Student: The site I'm looking at on the flagellar protein FlgN from Rhodospirillaceae has an isoleucine on a loop between helices. My binder is an antibody Fv, numbered sequentially along each chain.

The target is: MEQRKIAEAFVESMSQLMEILQMETDILNTQIYEGIDTLQARKVQLTKCYLEAQNKMQASPDVITCLNDIERADLRVLYKKFRNTLSENMLTLRGSYDATDRVVNLVIEAVKKQRGVTKKNIEAFAARPQGYAAYSAPESANAALNTQT

The starting design is: VH: EVQLQESGPSLVKPSQTLSLTCSVTGDSVTRRVWSWIRKFPGNKLEYMGYITPNGNTNYHPSLKSRISITRDTSKNQHYLQLSSVTTEDTATYYCANYGPDYWGEGTLVTVSA VL: DIVLTQSPATLSVTPGDSVSLSCRASQSIGFALHWYQQKSHESPRLLIKYANTLESGIPSRFSGSGSGTDFTLSINSVETEDFGMYFCQQNYKGTVTFGGGTKLEIK

This is the structural model for those sequences.
């Protein structure tokens, strides 16, 4: 019962973060940057929620064993979609950073009004392969998702 | 402060082309996505289309064959043209930015014989 | 073609009541849903952007929730200045549509 709630929170946080990542990718692809500061703020909040849920999953390795085969298969499908969403978002961010100052300057101007994020931080985040490592499923979920049903 | 003002005819005959101008002050017409929206009798809103800073347009599918949104950077204006109008095109027409958080006052256009 | 369906079409309330207005999308639009208020003889005013972010200068009695296909605008303790039309609008992947509106009127 409690283990299922941990898994449900992990799924919810992953789904919400995927939605924000997809919206950011769409903004970058359409080059209609209105609202990017609002989405960046939301992305920070949802990333925090995801990392908290990931930590609870790692702290409770028996959560995966409480799931039935259907639930594990559904989680595997979601995790694969999440990894693909991260990859597309990262490639789009990297392309936008390499190709145009305008995206970086727009974000910097929005951030100046909100405080706490600099051009250096945005550029580092956009080029972060290790950012995907932090978003990886916990070791207990990785074993179930990568090698077993 | 961004300000928007619609101008153009208040009465257009069926089959003619409706032409409206949006005058922009407080920002450059090339720096934002600019939109046209209309409100029909009965309080229904329709997003007609937009033009981006690099000149690309996107139009509501039902209007695509009749609509043109353009701009003139020297006058800091953008324009709506809607061809082959009918009485069903009677509405209050607004210009706005993309968001839209800046709206013009709106101009009522009546299509009538 | 993403259709937004607002309900109810009309909502009659007494000042001080708390209300919820619904907007449903014909497909998932993530958080790409925005709420507008339009009073008689005025241009529309943005209230909520991206489902739940309150626009600057909008009273805190307004709030938004939802994602995907189901969205709600809530007004906690309606004031006399709140009566008018409410529209939802989506901008998912460069498409833009409005809902049919909800009229909030005094009972």
């Amino acid at each position: 019962m409690e283990q299922r709630k941990i898994a449900e929170a992990f799924v919810e946080s992953m789904s919400q973060l995927m939605e924000i990542l997809q919206m950011e990718t769409d903004i970058l692809n359409t080059q209609i940057y209105e609202g990017i500061d609002t989405l960046q703020a939301r992305k920070v909040q949802l990333t925090k929620c995801y990392l908290e849920a990931q930590n609870k999953m790692q702290a409770s390795p028996d959560v995966i064993t409480c799931l039935n085969d259907i639930e594990r298969a559904d989680l595997r499908v979601l995790y694969k979609k999440f990894r693909n969403t991260l990859s597309e978002n990262m490639l789009t961010l990297r392309g936008s950073y390499d190709a145009t100052d305008r995206v970086v300057n727009l974000v910097i101007e929005a951030v100046k009004k909100q405080r706490g994020v600099t051009k250096k931080n945005i550029e580092a985040f956009a080029a972060r392969p290790q950012g995907y490592a932090a978003y990886s499923a916990p070791e207990s979920a990785n074993a179930a998702l990568n090698t077993q049903t | 402060e961004v300000q928007l003002q619609e101008s153009g005819p208040s009465l257009v005959k069926p089959s003619q082309t409706l032409s409206l101008t949006c005058s922009v002050t407080g920002d450059s017409v090339t720096r934002r996505v600019w939109s046209w929206i209309r409100k029909f009798p009965g309080n229904k809103l329709e997003y007609m289309g937009y033009i981006t800073p690099n000149g690309n347009t996107n139009y509501h599918p039902s209007l695509k064959s009749r609509i043109s949104i353009t701009r003139d950077t020297s006058k800091n204006q953008h324009y709506l043209q809607l061809s082959s109008v009918t009485t069903e095109d009677t509405a209050t027409y607004y210009c706005a930015n993309y968001g839209p958080d800046y709206w013009g006052e709106g101009t009522l256009v009546t299509v009538s014989a | 073609d993403i259709v937004l369906t607002q309900s109810p079409a009309t909502l009659s309330v007494t000042p001080g009541d708390s209300v919820s207005l619904s907007c449903r999308a014909s497909q998932s639009i993530g958080f790409a849903l925005h709420w507008y208020q339009q009073k008689s003889h005025e241009s529309p005013r943005l209230l909520i952007k991206y489902a739940n972010t309150l626009e600057s200068g909008i009273p805190s009695r307004f709030s938004g929730s939802g994602s995907g296909t189901d969205f709600t605008l809530s007004i906690n303790s309606v004031e006399t200045e709140d009566f008018g039309m409410y529209f939802c609008q989506q901008n998912y992947k460069g498409t833009v549509t409005f809902g049919g509106g909800t009229k909030l009127e005094i009972k």

Tutor: That is the target's Ile32, which meets heavy-chain Val33, Tyr50, Thr52 and Tyr98, while the light chain lies against the neighbouring helices. Every structure and binding effect we discuss is computed, not measured.

Student: With this design as the baseline, does heavy-chain Y98T make a better or a worse binder?

Tutor: A far worse one, by prediction. Tyr98 rests against the target's Ile32 and Glu34, and with threonine no reliable pose emerges. The short side chain probably cannot replace the ring's broad surface.

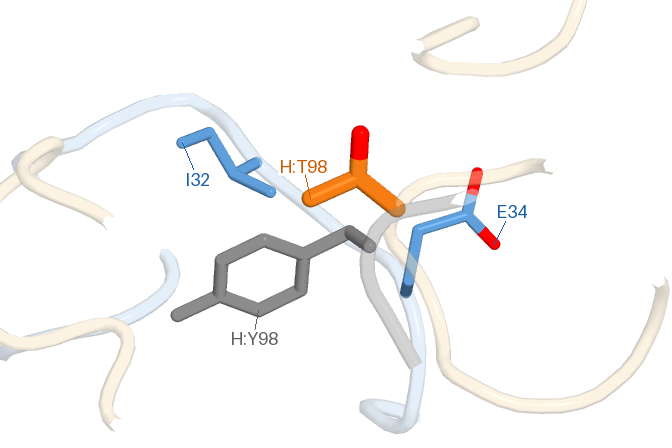
Heavy-chain Y98T beside Ile32 and Glu34, with the old side chain gray, the new one orange and target residues blue. Only one of the repeated predictions is pictured each time, with dashes for its possible hydrogen bonds; the text goes by what most predictions agree on, which may be fewer bonds.

Student: What happens to binding with heavy-chain V33W?

Tutor: Predicted binding deteriorates sharply. Val33 sits against the target's Ile32, whereas the tryptophan candidate has no convincing placement. The indole may be too bulky for that space.

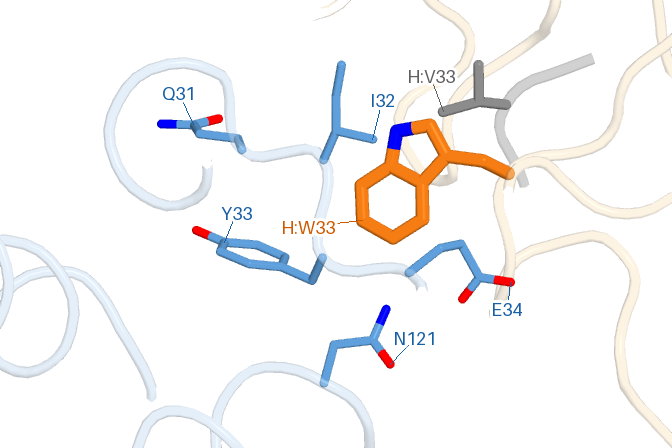
Heavy-chain V33W near target residues Gln31 to Glu34 and Asn121.

Student: What happens to affinity with light-chain G30L and T53I together?

Tutor: Computed affinity rises, making this the baseline. Gly30 only grazes the target's Glu19, but leucine reaches Gln22 and Met23, plausibly adding hydrophobic burial. Ile53 keeps threonine's contact with target Thr38 while giving up its hydrogen bond to Arg42.

Elsewhere, light-chain Phe31 gains target Leu39, light-chain Ala32 gains Met23, and heavy-chain Val33 forms a backbone hydrogen bond to Glu34. Light-chain Tyr50 loses Met23 and its hydrogen bond to Glu34's backbone. Neither mutation can take the credit alone.

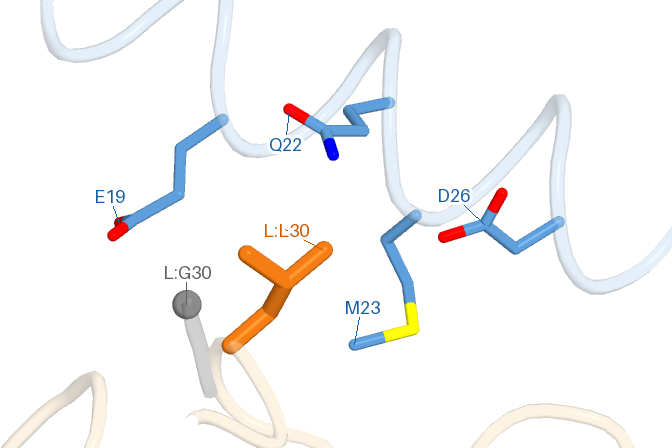
Light-chain G30L with the target's Glu19, Gln22, Met23 and Asp26.

Student: How would you categorise light-chain L30T?

Tutor: Strongly affinity-reducing in the prediction. Leucine lies against the target's Gln22 and Met23; threonine yields no dependable pose. Since glycine works in the starting design, lost contact may not be everything: threonine's polar, branched shape could itself fit poorly.

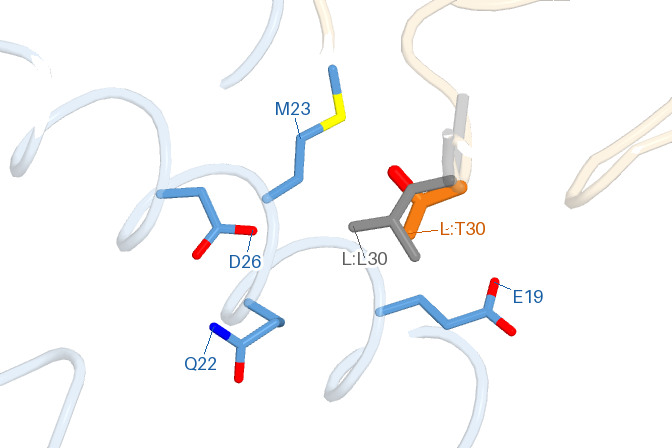
Light-chain L30T with the target's Glu19, Gln22, Met23 and Asp26.

Student: Is the binder better or worse with light-chain Y92I?

Tutor: Much worse, as modelled. Tyr92 hydrogen-bonds to the target's Asp26, and the isoleucine candidate finds no clear binding position. Isoleucine has neither a hydroxyl nor a ring, and either loss might matter.

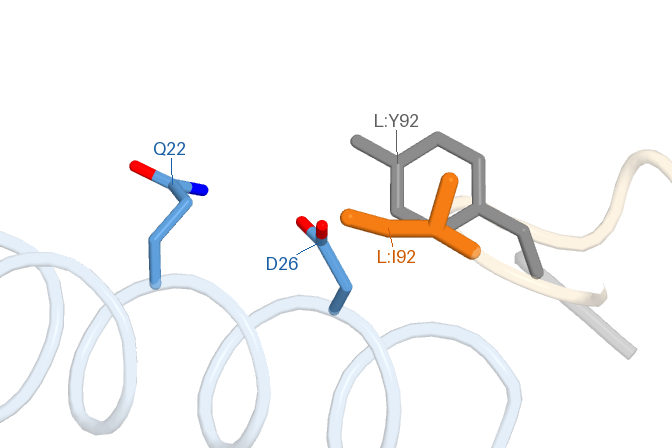
Light-chain Y92I near the target's Gln22 and Asp26.

Student: How does binding respond to light-chain F31L?

Tutor: Predicted binding improves, and this becomes the baseline. Phenylalanine touches the target's Glu19, Ile20, Met23 and Leu39. Leucine keeps all but Leu39, and light-chain Tyr50 recovers its contact with Met23. A smaller hydrophobic side chain may let its neighbours settle more snugly.

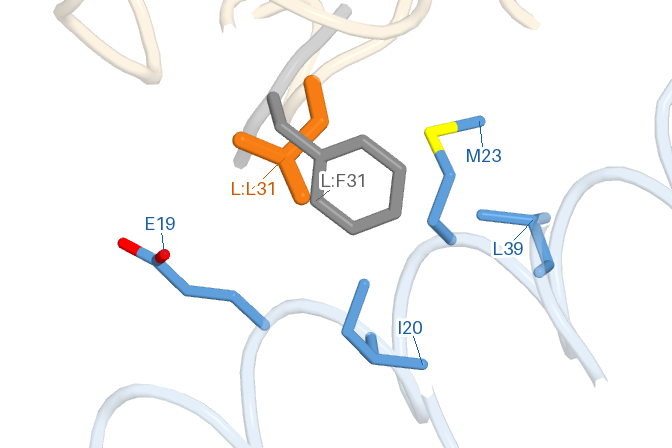
Light-chain F31L with the target's Glu19, Ile20, Met23 and Leu39.

Student: What do light-chain L31Y and A32I do to affinity?

Tutor: Computed affinity falls steeply. Leu31 contacts the target's Glu19, Ile20 and Met23, and Ala32 also touches Met23. With both enlarged, the complex has no trustworthy pose. Crowding around Met23 is plausible, though I cannot assign it to either mutation.

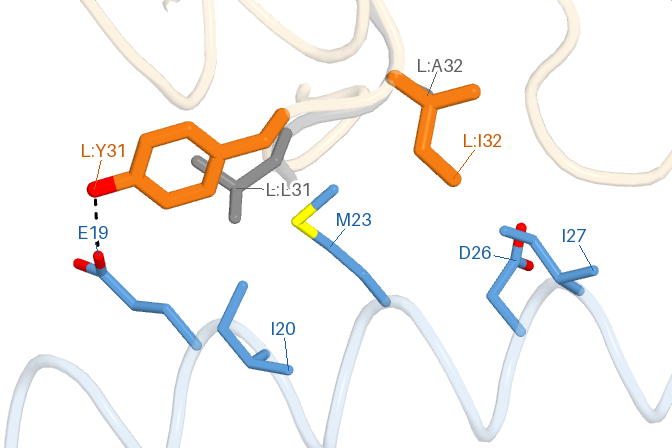
Light-chain L31Y and A32I with the target's Glu19, Ile20, Met23, Asp26 and Ile27.

Student: Which category fits light-chain Y50R with I53V?

Tutor: Predicted to be heavily affinity-reducing. Tyr50 covers the target's Met23, Ile27, Gly35 and Leu39, while Ile53 meets Thr38 and Arg42. The candidate cannot be placed with confidence. Arginine would bring charge into a largely nonpolar patch, but valine's shorter reach could also contribute.

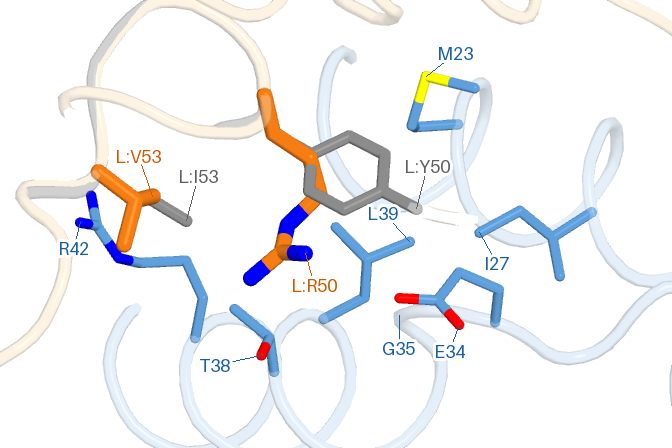
Light-chain Y50R and I53V laid onto the earlier pose, near the target's Met23, Ile27, Gly35, Thr38, Leu39 and Arg42.

Student: Does heavy-chain Y50S give a better or a worse binder?

Tutor: A worse one, the prediction says. This tyrosine leans on the target's Ile32, while serine makes no lasting target contact. A small polar residue probably leaves the isoleucine less sheltered.

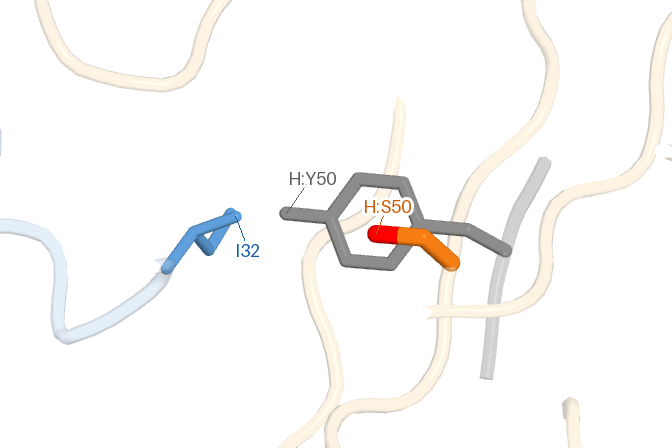
Heavy-chain Y50S beside the target's Ile32.

Student: What happens to binding with heavy-chain G99P and light-chain Y50F?

Tutor: It is expected to deteriorate greatly. Gly99 just brushes the target's Glu34, and Tyr50 spans Met23, Ile27, Gly35 and Leu39. No credible pose remains. Proline may distort the heavy-chain loop, or the tyrosine hydroxyl may matter; this pair cannot tell us which.

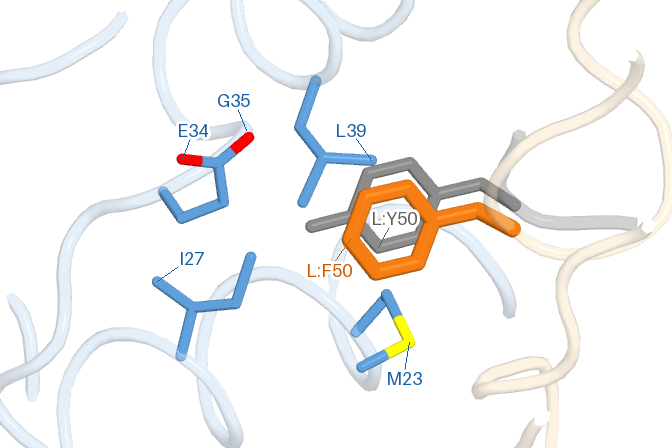
Light-chain Y50F laid onto the earlier pose, with the target's Met23, Ile27, Glu34, Gly35 and Leu39.

Student: And affinity with heavy-chain Y50V?

Tutor: Predicted affinity holds about steady, so the baseline stays. Valine only skims the target's Ile32, where tyrosine makes fuller contact. Alongside serine's result, this suggests that some nonpolar bulk is useful here, but a ring is optional.

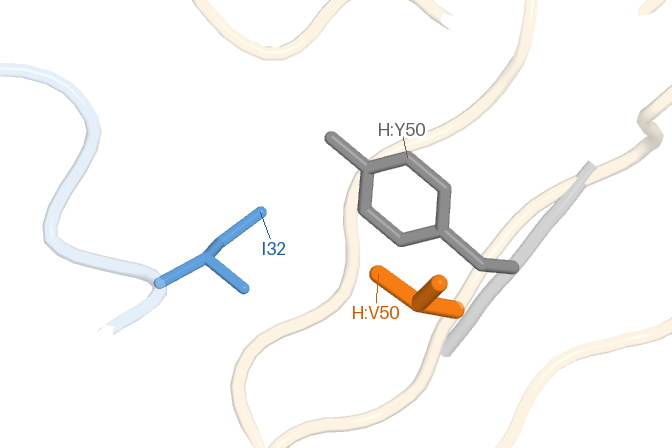
Heavy-chain Y50V beside the target's Ile32.

Student: How do you classify light-chain N52D with I53T?

Tutor: Roughly affinity-neutral by computation, and not carried forward. In the baseline, Asn52 has no persistent target contact and Ile53 touches the target's Thr38 and Arg42. In the candidate, Asp52 forms a salt bridge with target Lys80, and Thr53 hydrogen-bonds to that lysine. The pose is different, however, so these bonds say little about the original site.

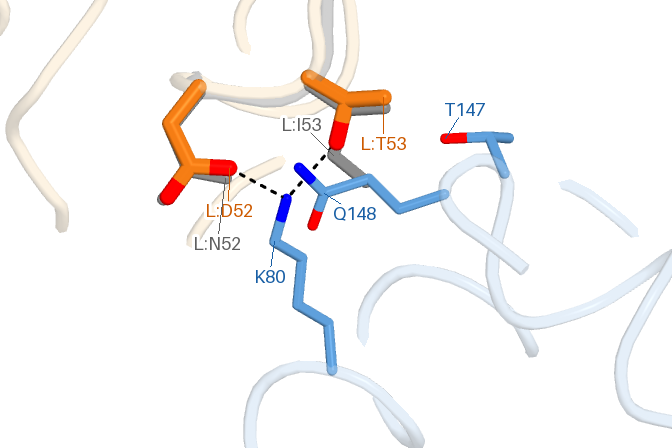
Light-chain I53T and N52D, with the old binder laid onto the new pose, near the target's Lys80, Thr147 and Gln148.

Student: Would light-chain K49N make the binder better or worse?

Tutor: Worse, in the prediction. Both lysine and asparagine touch the target's Thr38 from this framework position, so the contacts don't explain the drop. Lysine's length or charge may help.

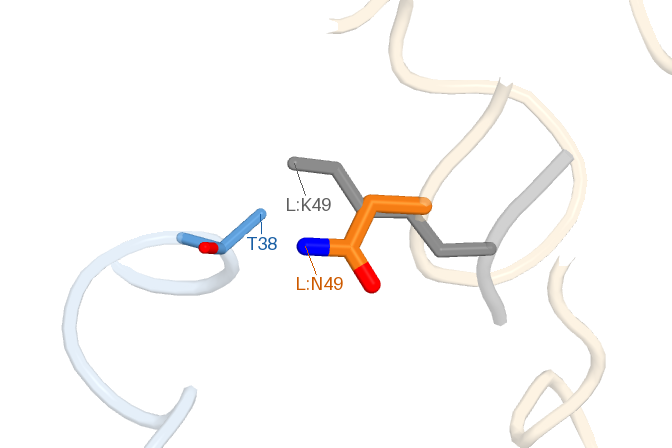
Light-chain K49N beside the target's Thr38.

Student: How does binding fare with light-chain G94E?

Tutor: Modelled binding deteriorates. Glycine hardly reaches the target's Thr30, and glutamate makes fuller contact, yet that brings no benefit. Perhaps the loop needs glycine's flexibility, or the negative charge is unwelcome on this acidic surface.

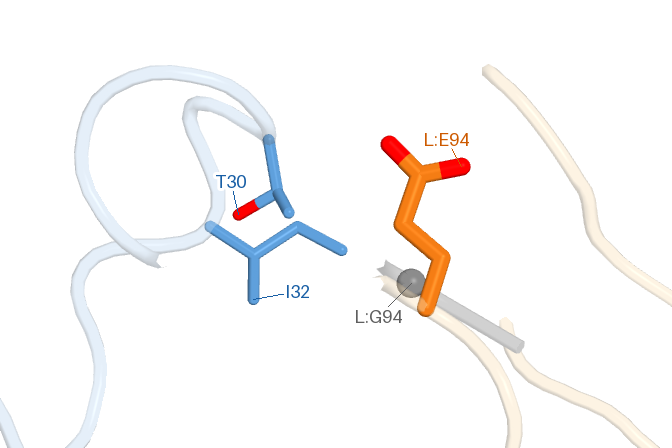
Light-chain G94E near the target's Thr30 and Ile32.

Student: What happens to affinity with heavy-chain N58Y?

Tutor: Predicted affinity rises, and the candidate becomes the baseline. Neither asparagine nor tyrosine holds a stable target contact, but heavy-chain Thr52 regains its contact with the target's Ile32. The effect may be indirect, through support of that antibody loop.

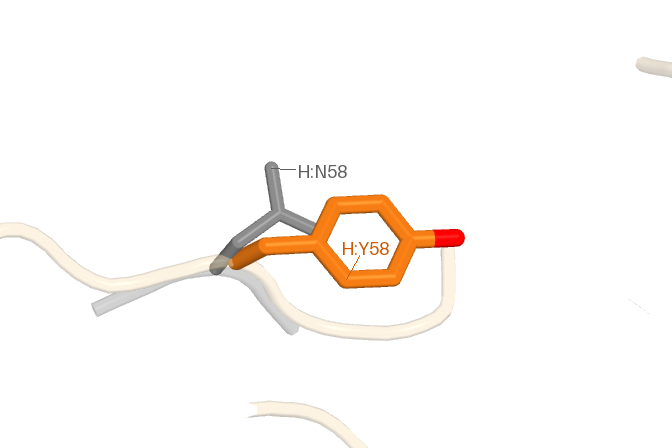
Heavy-chain N58Y, with no target residue close enough to be drawn.

Student: Which design comes out best overall?

Tutor: That last one, carrying light-chain G30L, F31L and T53I with heavy-chain N58Y. It is predicted to bind far better than the starting design, and its modelled interface is confident.

Its sequence is: VH: EVQLQESGPSLVKPSQTLSLTCSVTGDSVTRRVWSWIRKFPGNKLEYMGYITPNGNTYYHPSLKSRISITRDTSKNQHYLQLSSVTTEDTATYYCANYGPDYWGEGTLVTVSA VL: DIVLTQSPATLSVTPGDSVSLSCRASQSILLALHWYQQKSHESPRLLIKYANILESGIPSRFSGSGSGTDFTLSINSVETEDFGMYFCQQNYKGTVTFGGGTKLEIK

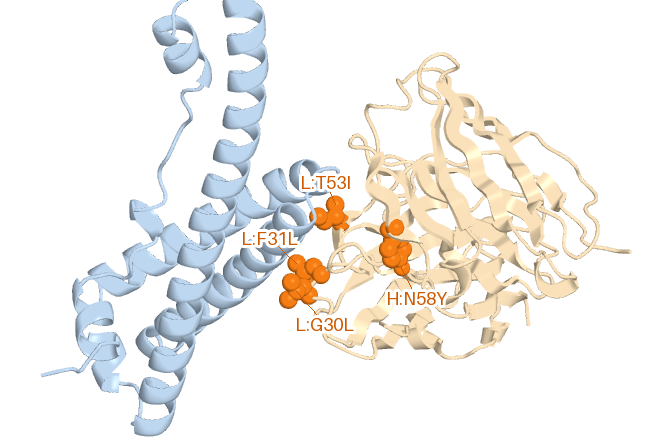
The final complex, with the target pale blue, the binder pale orange and side chains that differ from the start as orange spheres.

Student: So what does this target want from a binder?

Tutor: The predictions favor nonpolar cover for two areas. Around the target's Ile32 and Glu34, they favor heavy-chain Tyr98, a compact Val33, and tyrosine or valine at heavy-chain position 50. Tyr58 appears to help that chain indirectly.

On the helices around the target's Met23, they favor light-chain Leu30 and Leu31. The best design also keeps light-chain Ala32 small, spreads Tyr50 across the nonpolar patch and sets Ile53 against target Thr38, though these positions are only changed in pairs. At the edges, the predictions favor keeping light-chain Tyr92 by target Asp26, Lys49 by Thr38 and Gly94 by Thr30.

They argue against extra bulk at heavy-chain 33 or at light-chain 31 and 32 together, against small polar residues at heavy-chain 50 and 98 or light-chain 30, and against glutamate at light-chain 94. Both paired changes that replace light-chain Tyr50 also fare poorly. Close fit seems to count for more here than simply adding contact.